A phenylalanine sits on a helix at one edge of our site, offering an aromatic ring on a surface otherwise rich in arginines and small side chains. It belongs to our target, a thiol:disulfide interchange protein from Pseudomonadota.

Here is the target: MTIRRILSALVLVLGLARAAGAAEYEPLAQPLPTADPAKVEVVEVFWYGCPHCYRLLPYMERWLRHKPDYVLYRRLPGILRPEWALHARAYYTAEILGVADELHRPLFDAIHAERRPLDTEQALEDFFAEHGVDREAFRRTFRSFAVETRVRQARALMQRYGVQGTPTVIVNGKYRTDGSMAGSYADLVRVVQQLVEREAEALRR

And here is the starting minibinder, 68 residues long: EDFEFVRFVLRHGDRVLVMDYIYDDGIYYLFAEVYDRDGRLLDIDPFQTRDRDAVFRRMREYAREFRR

Here is the predicted structure of the unmutated complex.
């Protein structure tokens, strides 16, 4: 056997091994139906305190600016430890008060760039007030049954999606991927786009 | 003991009802959301009970109201 044949065999073996050993996403054990079967749902599971989520943010923002109309994008606040529930409450408070999109990057900037922990109800109230949210409206909403039930639902969705870390992206209730599986934040967005295109093609069939 | 999560999706015209039935540690939870053509969310008050028959009655009630 010539050196060229050995090298070709090694390249082929390495290519096959790499493809077989490098799962960029996983199917969910049980698919979850989505709200609109004519669209492809993308759920980003995040935590405001997550440094990886903060580093992903510019990549997701760029992807969202160019997303097709057939993509339905949603956020799900992750609760992998009890103390993360405070930020899930803050997310649903912001959502109910109509400021969740507006506050999304500012909350991350405050925690990660400005080194404000925002790890108490009072700190979050102060932050929301700095951004024009009435303090009494914040307190009433943050402590409400509506927020409590949304947080409980989020915990259940985390289990149903099999989320083990943040950021995690669920595509069309069928696939789960994250930065570790994809290899980088740019690759995470690429994998999400590939899954979205595949699911969109399946919808047309 | 056991954890159960089942999603039901109902369509009526351009609107969709999504109901999440959750059983966790002896309590049944029901969450319901309605989406319009533009994907806007309308929340329905959540429901919880220890009575399994009650949660299914409530699900049927939401489905009936949604189809009206």

Every structure, and every verdict on whether a change helps or harms binding, is computed rather than measured.

The binder lays four strands across the site. Its Phe3, Phe5 and Ile22 gather around the target's Ala156, while its Phe31 and Pro46 lie farther along the helix, by Thr149. Pro46 also meets that target phenylalanine, Phe145. Other binder residues reach the target loop running from Leu32 to Pro37. Each trial starts from the best design so far, which we call the parent.

We begin with p.Arg7Gln/p.Phe31Trp. With these replacements in place, the binder is predicted to fall far short of the parent. Arg7 lay against the target's Leu32 and Pro33, hydrogen bonding to the Pro33 backbone, and Phe31 covered the target's Thr149 and Gln153. The variant cannot be placed reliably, and we cannot divide the blame.

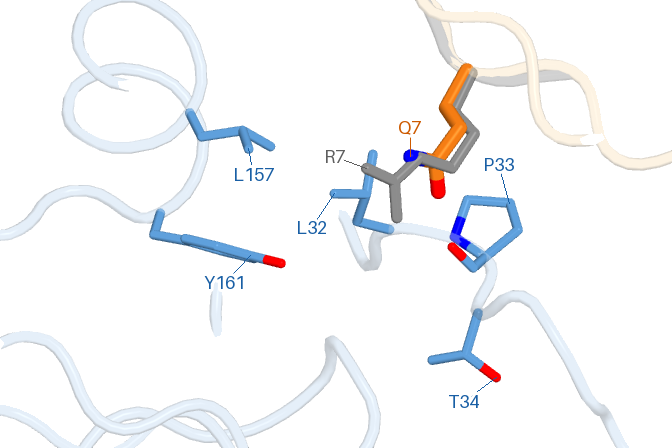
Here is p.Arg7Gln laid onto the parent's pose, with the old side chain gray, the new one orange, and target residues including Leu32 and Pro33 blue. In every panel, a dashed line is a polar contact in that particular model; the description keeps to bonds found in a majority of the models.

As a result of p.Gln48Lys, our second trial, predicted affinity is lost. Gln48, on the fourth strand, only grazed the target's Arg152. A positive charge may be unwelcome there in this parent, but the variant gives no trustworthy pose to check.

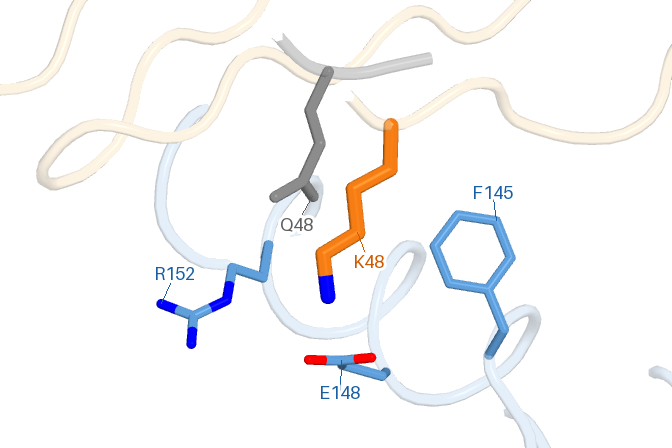
We see p.Gln48Lys with the target's Phe145, Glu148 and Arg152.

Benchmarked against the parent, p.Pro46Tyr ranks higher for predicted binding. Like the proline, this fourth-strand tyrosine rests on the target's Phe145 and Thr149, and it adds a hydrogen bond to Arg152, although binder Asp43 loses its salt bridge to target Arg150. An aromatic ring plausibly suits Phe145, and tyrosine generally fits a strand better than proline. We carry Tyr46 forward.

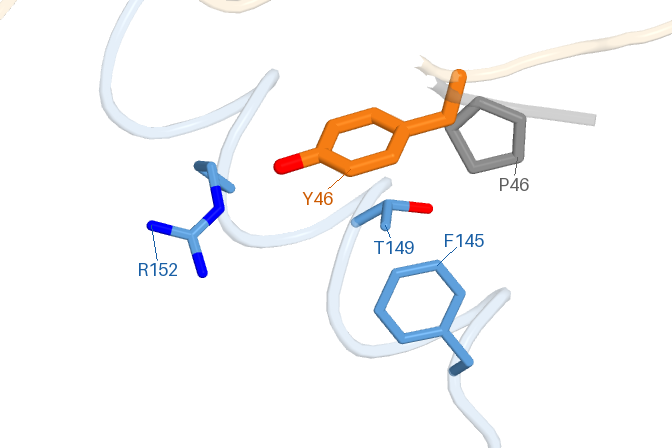
This is p.Pro46Tyr beside the target's Phe145, Thr149 and Arg152.

The next variant, p.Phe3Leu, is computed to be affinity-lowering. On the first strand, Phe3 spanned the target's Ala156 and Gln159. Leucine reaches only Ala156, suggesting that the broad ring covers this part of the helix better.

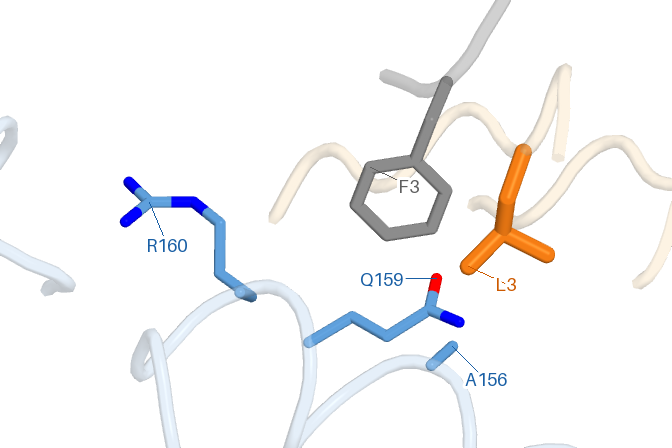
The target's Ala156, Gln159 and Arg160 accompany p.Phe3Leu.

For p.Phe31Glu, the predicted effect is strongly unfavorable. The third-strand ring lay over the target's Thr149, Arg152 and Gln153, and with glutamate no dependable pose emerges. Despite the arginines nearby, this spot probably needs nonpolar cover.

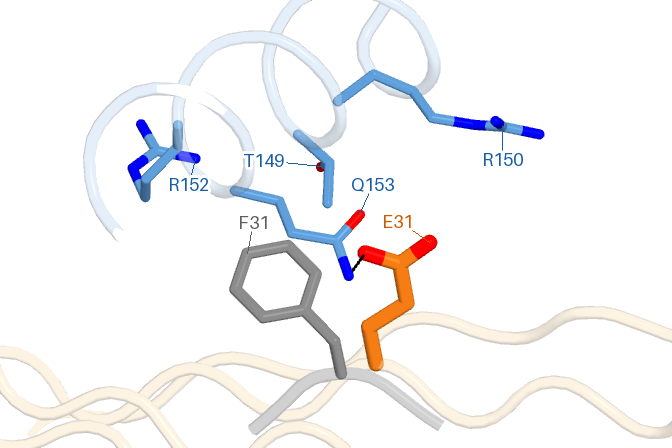
Here p.Phe31Glu appears with the target's Thr149, Arg150, Arg152 and Gln153.

Modelling p.Ile22Met suggests much poorer binding. Ile22, on the second strand, sat against the target's Ala156, and the variant's placement is uncertain. Methionine is hydrophobic too, so the stiff, branched shape of isoleucine may be what matters.

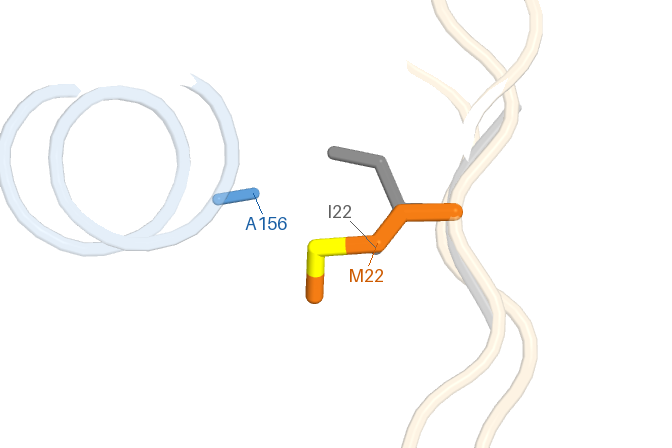
Overlaid on the parent's pose, p.Ile22Met is shown with the target's Ala156.

With p.Phe3Ile in place, the binder is expected to underperform the parent by a wide margin. Isoleucine keeps both target partners, Ala156 and Gln159. Elsewhere, binder Arg7 stops resting on target Pro33, while binder Asp24 and Gln48 pick up target Arg152 and Phe145, respectively. These mixed changes do not explain so large a drop.

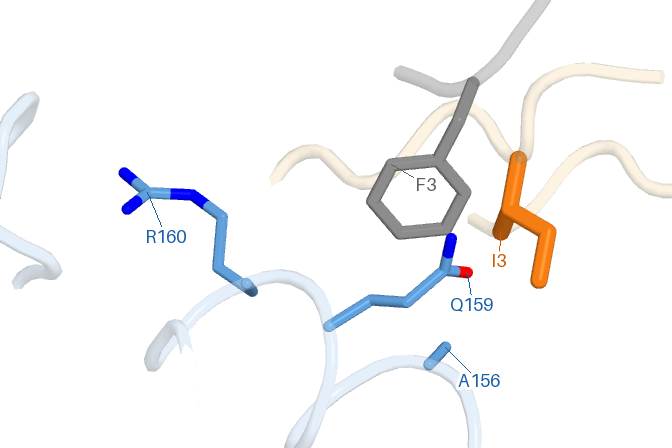
This view shows p.Phe3Ile with the target's Ala156, Gln159 and Arg160.

Through p.Val16Leu, a great deal of predicted affinity is lost. This second-strand valine touched Ala35 in the target loop, whereas leucine touches Asp36. Perhaps the longer side chain cannot settle into the space beside Ala35.

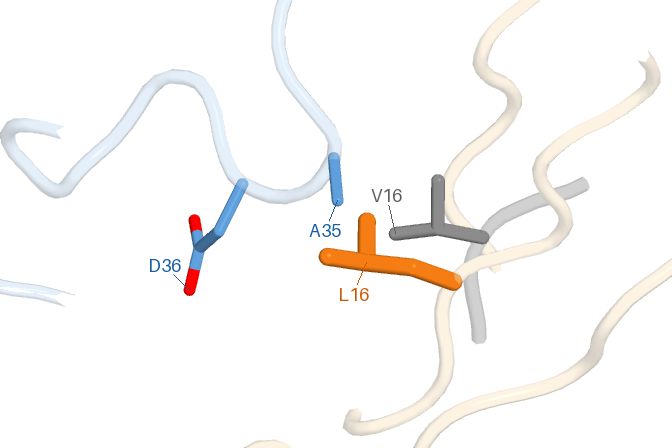
We see p.Val16Leu with the target's Ala35 and Asp36.

Set against the parent, p.Tyr46Ala ranks lower for computed binding. Alanine still meets the target's Thr149 but gives up Phe145 and the hydrogen bond to Arg152. Simply being rid of proline, it seems, does not supply all that tyrosine offers.

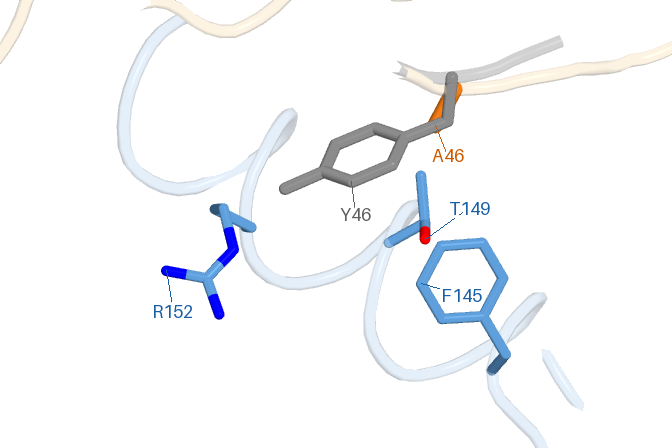
The target's Phe145, Thr149 and Arg152 frame p.Tyr46Ala.

Variant p.Glu33Ala is predicted to be sharply affinity-lowering. Glu33, on the third strand, merely brushed the target's Arg150 and Gln153, and alanine makes no lasting contact. Yet the whole binder shifts, its Phe3 leaving target Ala156 and its Tyr29 leaving target Arg152. The acid may help orient the sheet on this positively charged surface.

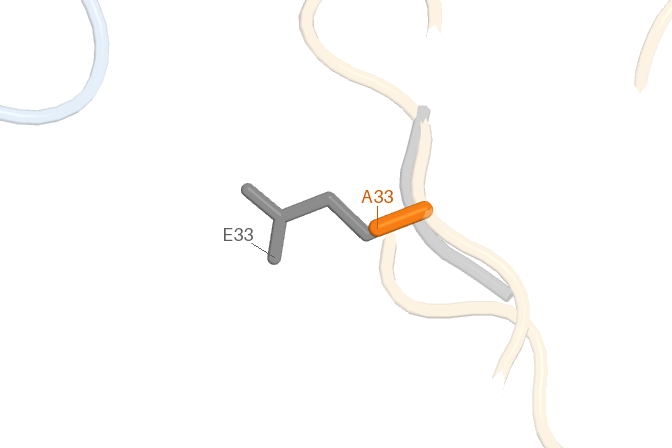
For p.Glu33Ala, the parent is laid onto the new pose, with no target residue near enough to draw.

For p.Val16Ser, the computed effect on binding is favorable. Serine keeps valine's contact with the target's Ala35 and adds a hydrogen bond to its backbone, so a small hydroxyl seems well matched to this loop. Binder Arg11 also gains a salt bridge to target Asp36, while binder Tyr35 and the Gly39 backbone engage target Arg74. Ser16 joins Tyr46 in the parent.

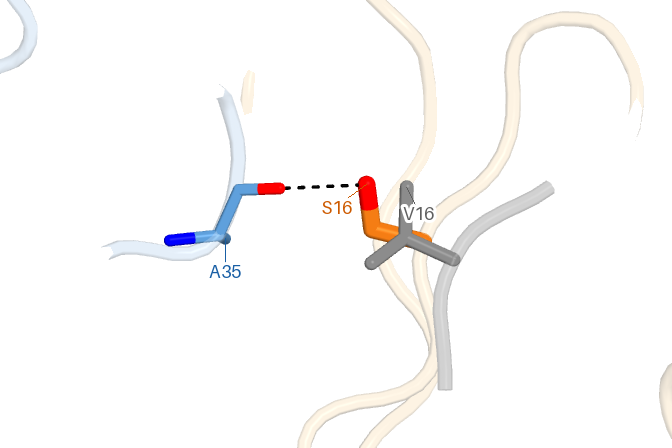
Here is p.Val16Ser next to the target's Ala35.

Evaluating p.Asp20Glu/p.Glu33Trp points to far poorer predicted binding. In this parent, both acids hydrogen bond to the target's Gln153. Lengthening one and making the other bulky may spoil that arrangement, but there is no reliable pose, and neither replacement is tried alone.

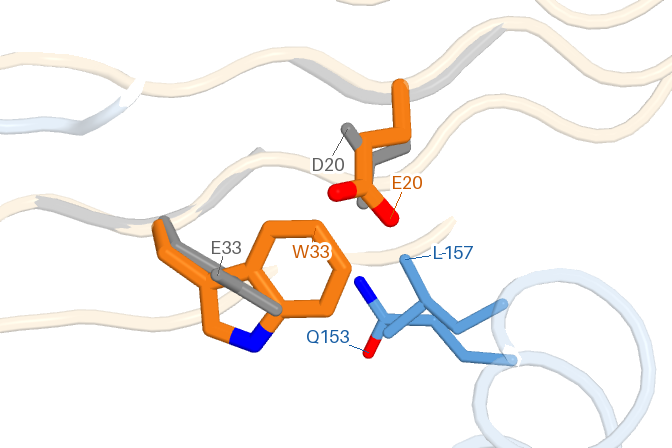
Laid onto the parent's pose, p.Asp20Glu/p.Glu33Trp appears with the target's Gln153 and Leu157.

With p.Tyr46Pro restoring the original residue, the binder is predicted to trail the parent badly. Both side chains touch the target's Phe145 and Thr149, and in this parent the tyrosine already lacks its bond to Arg152. Some contacts form elsewhere, but binder Val9, Arg11 and Ser16 each lose an interaction with target Ala35. Proline may alter how the whole sheet sits.

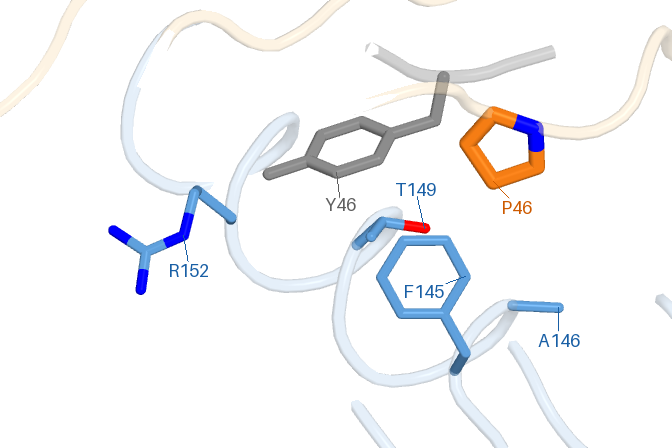
This is p.Tyr46Pro with the target's Phe145, Ala146, Thr149 and Arg152.

When p.Gln48Lys is tried on the present parent, much predicted affinity is lost. Neither glutamine nor lysine holds a persistent contact with the target here, so the contacts leave this result unexplained.

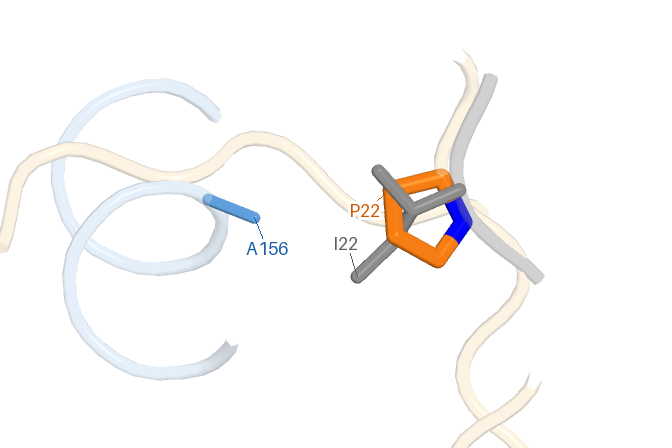
Wait.

I need to restore the order of these two trials, so here is the trial that comes before that one. Compared with the parent, p.Ile22Pro ranks far lower for predicted binding. Isoleucine leaned on the target's Ala156, and the variant finds no convincing pose. Proline lacks the backbone hydrogen used in strand pairing, so it may distort the second strand. The p.Gln48Lys trial follows it, on the same parent.

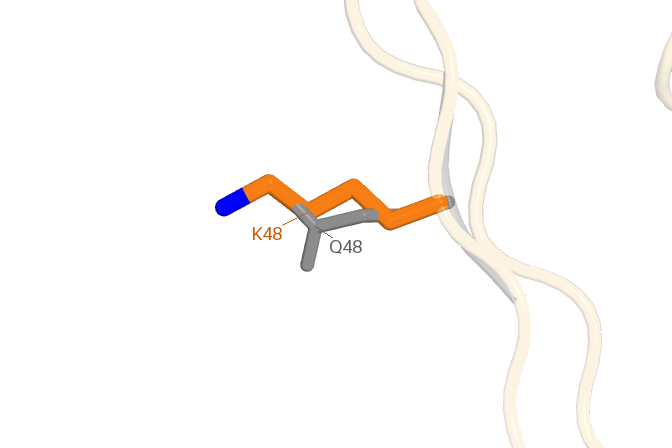
Here is p.Gln48Lys, with no target residue close enough to draw.

Variant p.Phe31Met/p.Tyr46Lys is modelled as strongly affinity-lowering. Methionine retains the target's Thr149 and Gln153, and lysine retains Phe145 and Thr149 while adding Ala146. Farther away, binder Arg7 no longer rests on target Pro33, and binder Gly39 loses its bond to target Arg74. Lysine may be a poor substitute for a ring, but either replacement could be responsible.

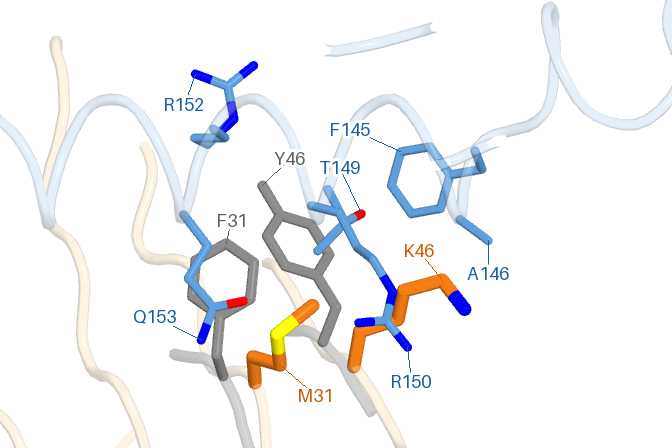
We see p.Phe31Met/p.Tyr46Lys with target residues including Phe145, Ala146, Thr149 and Gln153.

For p.Phe31Leu/p.Gln48Lys, the predicted effect is favorable. Leucine keeps the target's Thr149 and Gln153 and adds Arg150, while lysine reaches target Phe145, where glutamine had no stable partner. Binder Ile22 gains target Gln153, binder Tyr29 gains Phe145, and binder Asp24 forms a salt bridge to target Arg152. Since Lys48 alone fared badly on this same parent, leucine makes the difference in its presence, perhaps by letting the sheet settle closer. Leucine alone is untested, and we keep both.

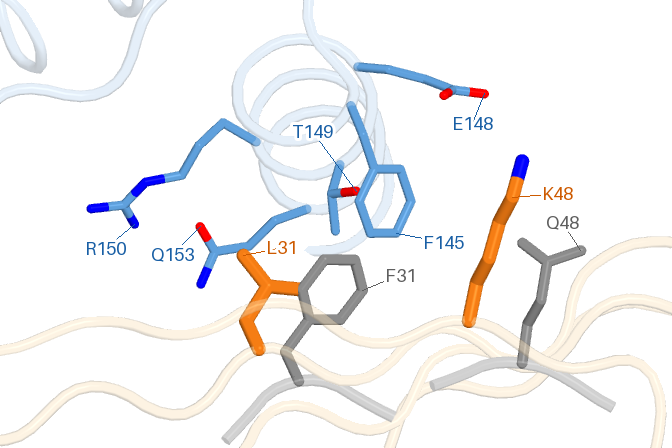
This view shows p.Phe31Leu/p.Gln48Lys with target residues including Phe145, Thr149, Arg150 and Gln153.

Our best design therefore carries p.Val16Ser/p.Phe31Leu/p.Pro46Tyr/p.Gln48Lys. It is predicted to bind far better than the start, with a confidently modelled interface.

Here is its sequence: EDFEFVRFVLRHGDRSLVMDYIYDDGIYYLLAEVYDRDGRLLDIDYFKTRDRDAVFRRMREYAREFRR

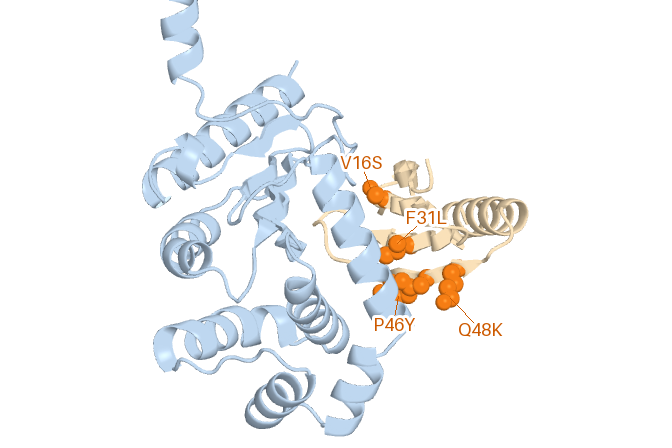
The whole final complex shows the target in pale blue and the binder in pale orange, with side chains that differ from the start as orange spheres.

So what does this target want? Along its helix, the predictions favor nonpolar cover of particular shapes: binder Phe3 and Ile22, alongside the unvaried Phe5, over target Ala156, and binder Tyr46 against target Phe145. Over the target's Thr149 they favor binder Leu31, paired with Lys48. Polar contacts complete the modelled interface, with binder Asp20 and Glu33 at target Gln153, binder Asp24 at target Arg152, and binder Arg7, Arg11 and a small Ser16 holding the target loop.

On the binder, the predictions discourage leucine or isoleucine at position 3, leucine at 16, methionine or proline at 22, an acid at 31, alanine at 33, giving up the ring at 46, and lysine at 48 while Phe31 remains.